# Substitutions in a helical minibinder against 8-oxo-dGTP diphosphatase

The surface covered by the binder on this alphaproteobacterial 8-oxo-dGTP diphosphatase was a patch of largely nonpolar β-strands, bordered by loops and helices bearing charged side chains. The binder, a helical protein of 86 residues, lay across it mainly with its first two helices. All structures and binding effects described here were computed, not measured.

Target sequence: MSGKVLLVVAAAIFNEDGDILLAQRPEGKSMAGLWEFPGGKLEAGERPEEALCRELKEELQISVDPAAIRPITFASFGYPDFHLLMPLYEVRDWQGELAGLEGQEIAWVKPAELGRYEAPPADIPLFDELALRY

Starting binder sequence: QNDEDYWEWVARQIIEILIVLLEAVEQGKITLETFLKKSKQLLKVARENEMPDGDEETKKRLKKLLKKIIEEYGGEELEEIAKFFQ

A model of the two together, with the target as the first chain:
């Protein structure tokens, strides 16, 4: 268990109505059809905020100021070979027109209704937490 | 640069999350009980991986918030968190 923590950054993107963006993993990928927060792993030399901004640009065509990014919570999930630590960052402002660029479907979901979407194991506790908090 | 840089970023994220959760307690957005539950998860990860303390500026911010919350709510668990970060 010790000695291998994988840091994955993810975003809770809120629109003006307070709905949260989920992205569906496309067919042909692992966990296809599951709904998740957009994000990804750090690349070599990246700070977490830089990684999140890069992933949001690549996946959703939006630009977010890394200095305005702050986590609001996290997921912690143990896999056989590593422990996932996934900070979830609040994003309420961005530049660009948000669109799924990697073949994923997107959905704007009321916080209370997040639990209706099938999600990866690490995301499920976040869905529950946000539904209570918002 | 390799493993040490990565662990420093993980440690910084742990402290940043604790700060944000404490601020949410202060603002009434979450309960102190919720904060304590989440912080125990984070500290468990830090202990099990022998993580570094994070940067001094971020630790200073955390300690300042903890002192304020301890004065208002009290509690052994809050002081235990403060001791973890010196």
């Amino acid at each position: 268990m010790s000695g291998k923590v994988l840091l994955v950054v993810a975003a809770a993107i809120f629109n003006e109505d307070g709905d949260i963006l989920l992205a569906q993993r496309p067919e042909g990928k692992s966990m296809a059809g599951l709904w998740e927060f957009p994000g990804g792993k750090l690349e070599a030399g990246e700070r977490p905020e830089e990684a999140l901004c890069r992933e949001l640009k690549e996946e959703l065509q939006i630009s977010v100021d890394p200095a305005a990014i702050r986590p609001i919570t996290f997921a912690s999930f143990g896999y056989p070979d590593f422990h996932l630590l996934m900070p979830l960052y609040e994003v309420r402002d961005w530049q660009g027109e948000l669109a799924g660029l990697e073949g994923q479907e997107i959905a704007w979901v009321k916080p209370a209704e997040l639990g209706r979407y099938e999600a990866p194991p690490a995301d499920i506790p976040l869905f529950d937490e946000l539904a209570l908090r918002y | 640069q390799n493993d040490e840089d990565y662990w420093e970023w993980v440690a910084r994220q742990i402290i940043e999350i604790l700060i944000v959760l404490l601020e949410a307690v202060e603002q009434g957005k979450i309960t102190l009980e919720t904060f304590l539950k989440k912080s125990k998860q984070l500290l468990k990860v830090a202990r099990e991986n022998e993580m570094p303390d994070g940067d001094e500026e971020t630790k200073k911010r955390l300690k300042k918030l903890l002192k304020k919350i301890i004065e208002e709510y009290g509690g052994e668990e809050l002081e235990e968190i403060a001791k973890f970060f010196q």

In the binder's first helix, Y6 hydrogen-bonded to the backbone of target V5 and L7, while V10, I14 and I17 met nonpolar side chains. In its second helix, K38 hydrogen-bonded to the backbone of target F74 and formed a salt bridge with target E129. Each step below was made from, and compared with, the best design so far. Residues belong to the binder unless identified as the target's.

## Step 1: W9Y

Replacing W9 in the first helix with tyrosine raised predicted affinity sharply. The tryptophan had rested against target L42 and P48, whereas the tyrosine lay along target E46, R47 and P48. K38 also gained packing against target E129. The smaller ring, with its polar hydroxyl, may have better suited this charged border. W9Y was carried forward.

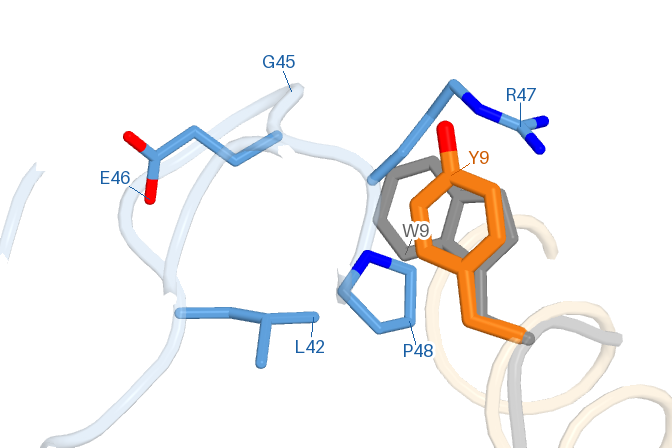
W9Y beside target L42, E46, R47 and P48, with the old side chain in gray, the new one in orange and target residues in blue. These views use one predicted model apiece and draw its polar contacts as dashes; the text goes by what most predictions agree on, which may be fewer bonds.

## Step 2: R12Y/L42A

Predicted affinity fell with R12Y in the first helix and L42A in the second. R12 had formed a salt bridge with target E49, despite lying near the like charge of target R47; tyrosine found no lasting partner. Alanine at position 42 hardly reached target F74, which the leucine had covered. Either loss could have mattered, and the pair was discarded.

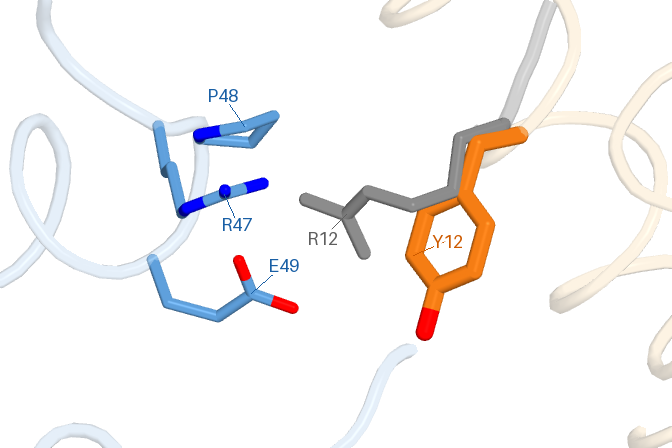
R12Y with target R47, P48 and E49.

## Step 3: L21N

The first-helix substitution L21N caused a large fall in predicted affinity and was not kept. Leucine had nestled against target T73 and F74, while asparagine instead hydrogen-bonded to the backbone of target I72. The new bond apparently did not repay the loss of nonpolar contact.

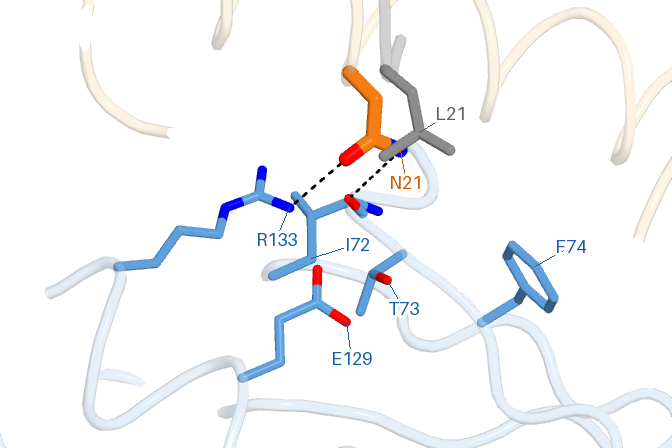
L21N among target I72, T73, F74, E129 and R133.

## Step 4: I14V/L21F

When I14V and L21F were combined in the first helix, predicted affinity fell steeply. The shorter valine only grazed target L85, while phenylalanine retained the leucine's contacts with target T73 and F74. A gap at position 14 or an awkward ring at position 21 could have been responsible. Neither substitution was retained.

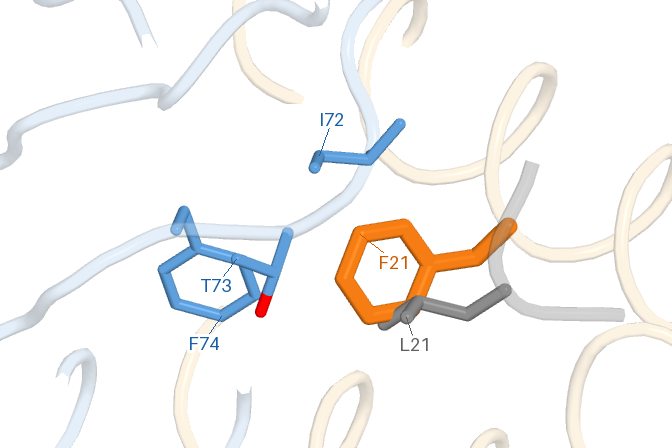
L21F beside target I72, T73 and F74.

## Step 5: Q13V

Q13V, in the first helix, left predicted affinity about the same. Valine preserved the contacts with target P48 and P87 but could not reproduce the glutamine's hydrogen bond to target Y89, suggesting that this bond contributed little net benefit. The best design so far kept Q13.

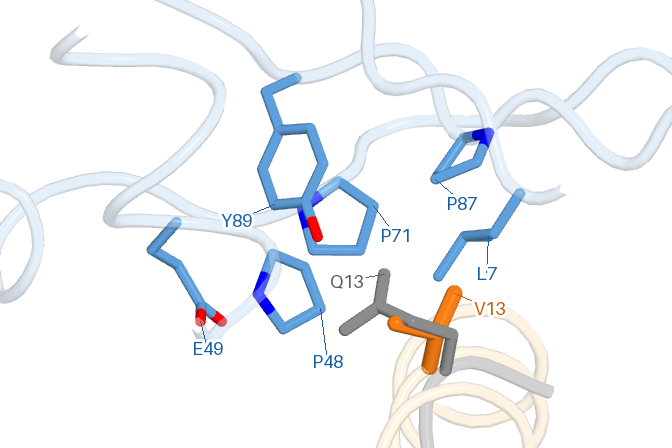
Q13V with surrounding target residues, including P48, P87 and Y89.

## Step 6: E16M

A large fall in predicted affinity followed E16M in the first helix. Glutamate had leaned against target P71, but methionine made no consistent contact, and Y9 lost touch with target E46. Added hydrophobicity seemingly offered nothing without a surface to settle on. The substitution was dropped.

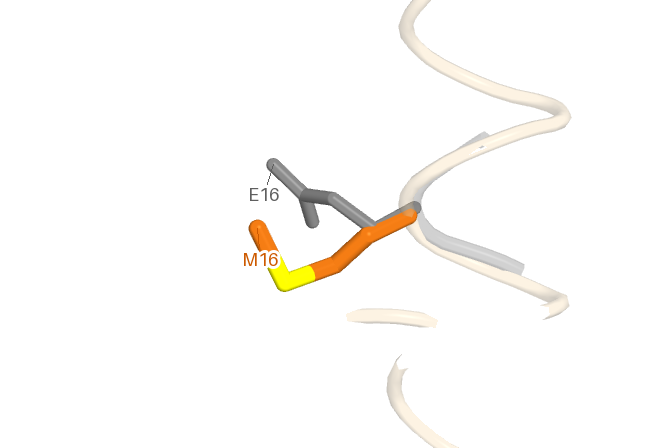
E16M, with the old binder laid onto the new pose and no target residue near enough to draw.

## Step 7: Q13T/I17L

Predicted affinity rose with the first-helix pair Q13T/I17L. Threonine kept contact with target P87 while giving up target P48 and the hydrogen bond to target Y89. Leucine held the isoleucine's contacts with target P71, F74 and P87 and also reached target T73. Elsewhere, Q41 met target S76.

Leucine branches farther from the backbone than isoleucine and generally favors helices, so it may have fitted this site better. The two substitutions were not separated, however, and neither could be credited alone. Both were carried forward with W9Y.

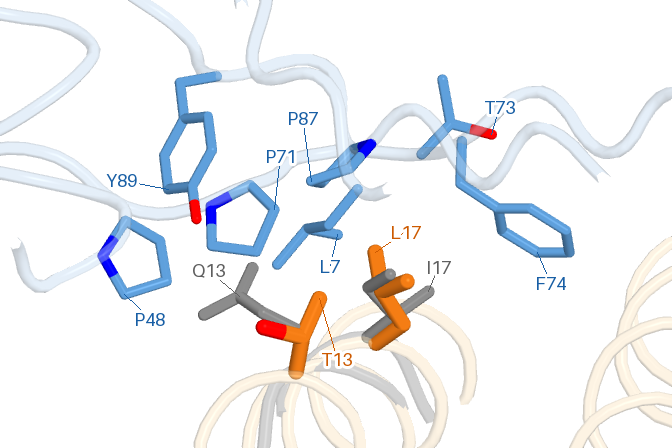
Q13T/I17L facing target residues that include P71, T73, F74, P87 and Y89.

## Step 8: L21N

On this new background, L21N again lowered predicted affinity and was set aside. The leucine's packing against target T73 and F74 dwindled to a glancing contact with the latter, and L17 also lost target T73. As in step 3, a small polar side chain seemed a poor replacement here.

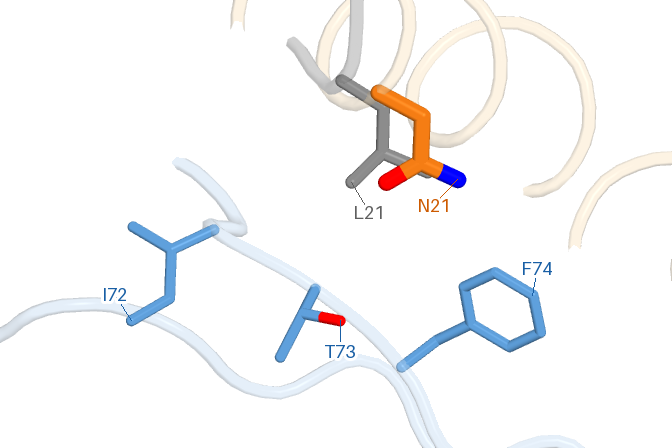
L21N next to target I72, T73 and F74.

## Step 9: T13V/E48I

Combining T13V in the first helix with E48I in the second made predicted affinity fall sharply. The binder adopted a different pose, in which position 13 no longer touched target P87. Position 48 had no persistent target contact before or after, so local contacts did not reveal what drove the move. The pair was rejected.

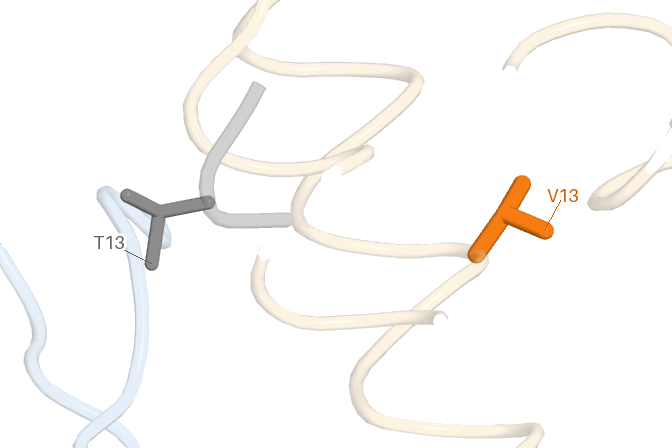
T13V, with the old binder superimposed on the new pose and no target residue within drawing range.

## Step 10: D3E/L21N

Predicted affinity fell with D3E/L21N, both in the first helix. Neither acid at position 3 engaged the target, and N21 merely brushed target I72, T73 and F74. K38 gained a hydrogen bond to target T73 but lost packing against target E129. The earlier results made L21N the likelier cause, and neither substitution was kept.

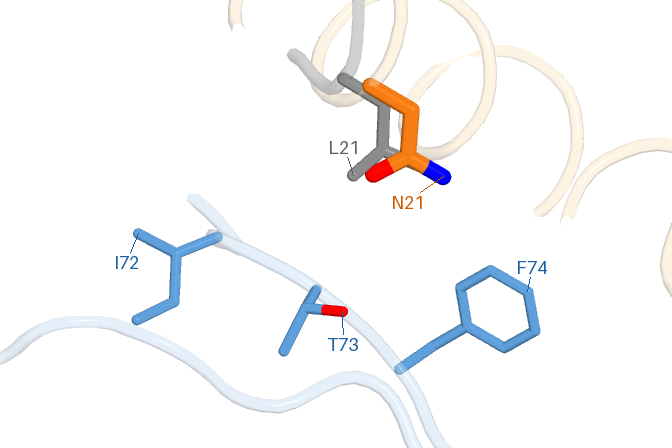
L21N alongside target I72, T73 and F74.

## Step 11: V20S

With V20S in the first helix, predicted affinity was essentially unchanged. Valine had packed against target P71 and I72; serine instead hydrogen-bonded to target R70 and the backbone of target P71. Polar bonds could apparently stand in for packing beside this loop, unlike at neighboring position 21. The best design so far retained V20.

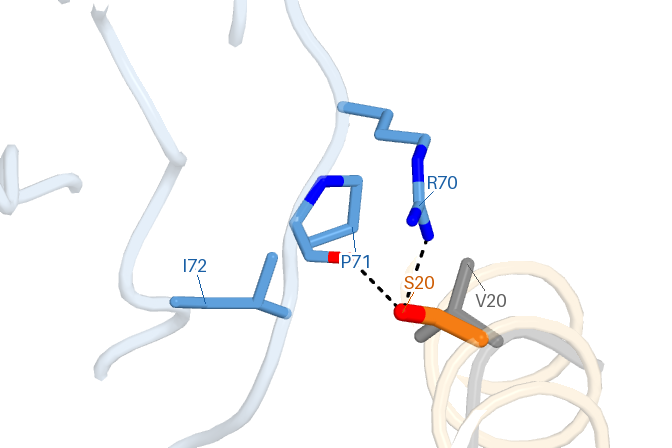
V20S with target R70, P71 and I72.

## Step 12: T13I/L42F

Enlarging side chains on the first and second helices through T13I/L42F brought a steep fall in predicted affinity. Isoleucine reached target P48 as well as P87, but phenylalanine scarcely met target F74. Y9 lost target E46, and E16 lost target R70 and P71. Extra bulk at either position may have disturbed the fit, and the pair was discarded.

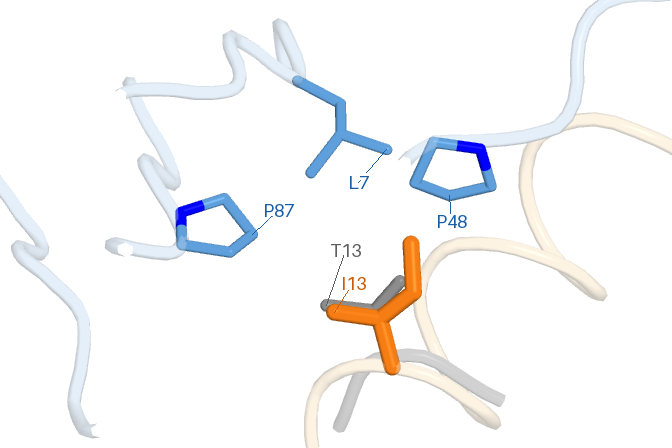
T13I near target L7, P48 and P87.

## Step 13: E48I

E48I alone lowered predicted affinity greatly and was not retained. The pose changed again, although neither side chain made a lasting contact with the target. This substitution was therefore sufficient for a fall like that in step 9, leaving the effect of T13V unresolved. The contacts did not explain why the glutamate mattered.

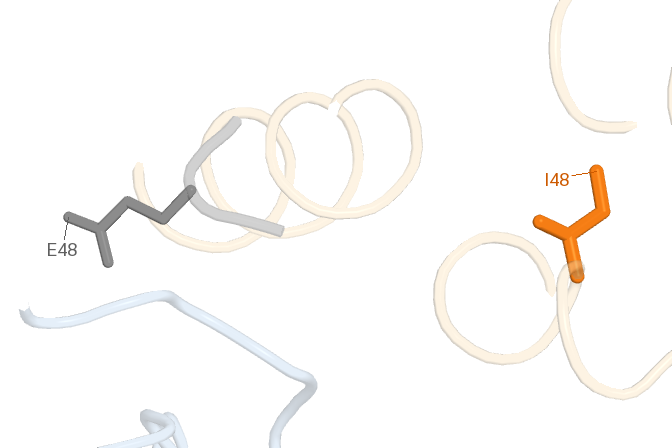
E48I, with the old binder overlaid on the new pose and no target residue close enough to show.

## Step 14: S39A

Predicted affinity held about level after S39A in the second helix. Neither serine nor alanine engaged the target, consistent with a hydroxyl that the interface did not need. S39 stayed in place.

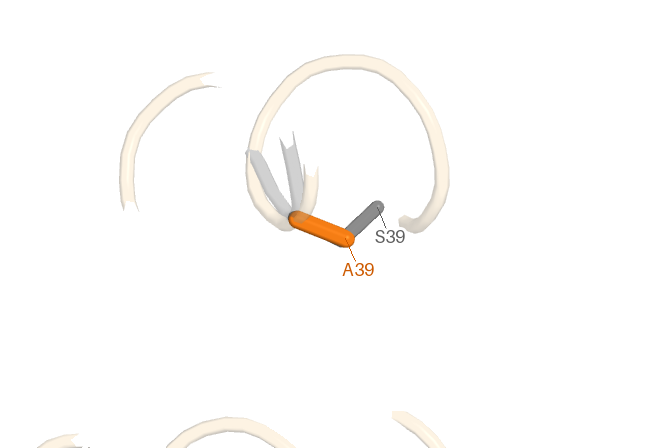
S39A, with no target residue near enough to draw.

## Step 15: L17A/A24L

The first-helix pair L17A/A24L lowered predicted affinity. Alanine at position 17 kept target T73 but gave up target P71, F74 and P87. Leucine at position 24 settled against target R133, which the original alanine had only skimmed. T13 gained contacts with target P71 and Y89, and I14 with target F74, but these additions apparently fell short of replacing L17. The pair was dropped.

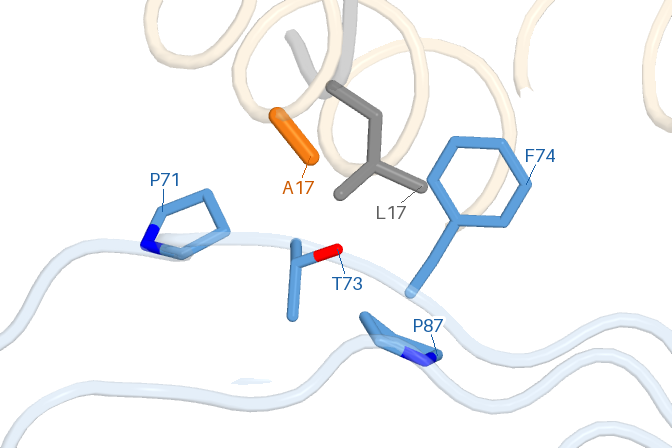
L17A facing target P71, T73, F74 and P87.

## Step 16: L17A

With L17A alone, predicted affinity fell sharply. The methyl group contacted only target P71, losing target T73, F74 and P87, and Q41 also lost target F74. This nonpolar site appeared to need a larger side chain, and L17 was retained. The milder fall in step 15 suggested that A24L had partly compensated, although it was never examined alone.

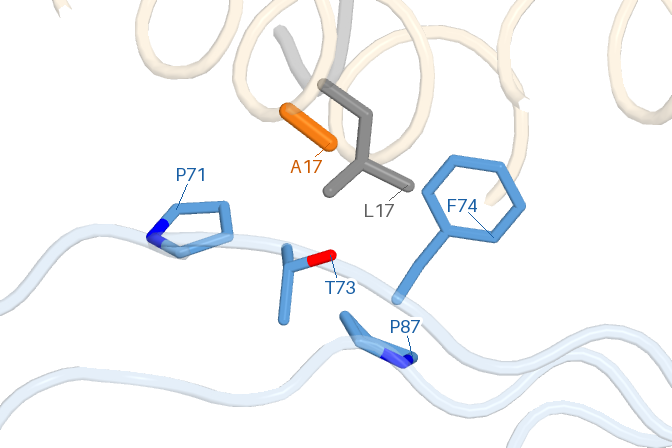
L17A with target P71, T73, F74 and P87.

## Step 17: I69L

I69L, in the third helix, made no appreciable difference to predicted affinity and was not adopted. Neither isomer held a contact with the target. The salt bridge from E16 to target R70 disappeared, as it had with V20S, suggesting that this pairing was dispensable.

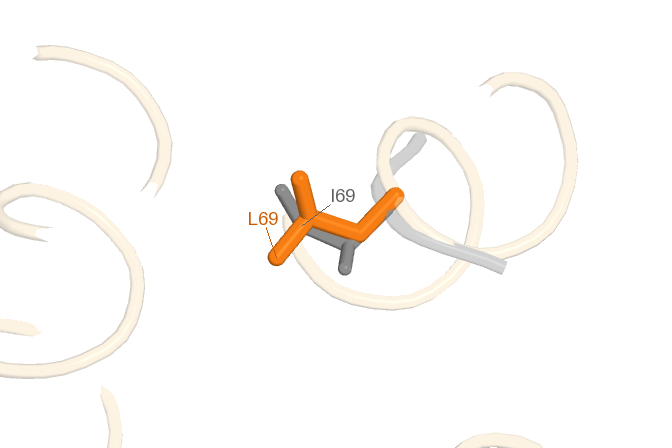
I69L, with no target residue close enough to appear.

## The design carrying W9Y/Q13T/I17L

The best design overall emerged from step 7. Its predicted affinity was far above that of the starting binder, and its interface was modelled with confidence.

Final binder sequence: QNDEDYWEYVARTIIELLIVLLEAVEQGKITLETFLKKSKQLLKVARENEMPDGDEETKKRLKKLLKKIIEEYGGEELEEIAKFFQ

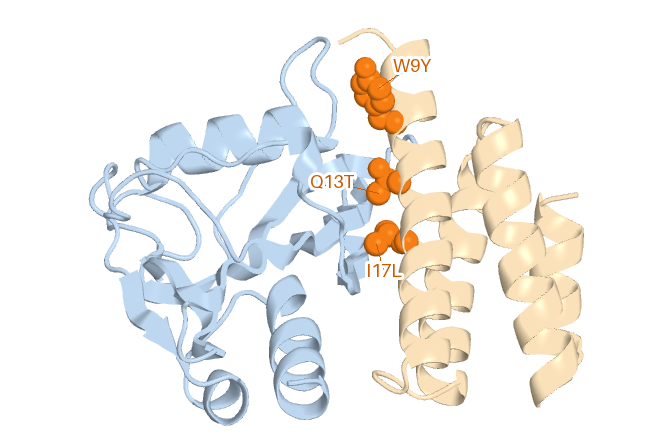
The whole final complex, with the target in pale blue, the binder in pale orange and the W9Y/Q13T/I17L side chains as orange spheres.

## What this target wants from a binder

The predictions favored substantial aliphatic side chains over target P71, T73, F74 and P87, supplied by binder L17 and L21. Beside target E46, R47 and P48, they strongly preferred tyrosine to tryptophan at binder position 9. I14 against target L85 and L42 against target F74 extended the nonpolar face; every pair that altered either lowered predicted affinity, though their individual effects were not isolated. Y6 and K38 supplied hydrogen bonds to the target backbone but were never varied.

Position 13 accommodated valine alongside I17, or threonine alongside L17, and position 20 accepted either valine or a hydrogen-bonding serine. The predictions argued against alanine at position 17, asparagine at position 21, methionine in place of E16 and isoleucine in place of E48, even though E48 made no lasting target contact. Overall, they favored a well-filled nonpolar center with these flanking glutamates preserved.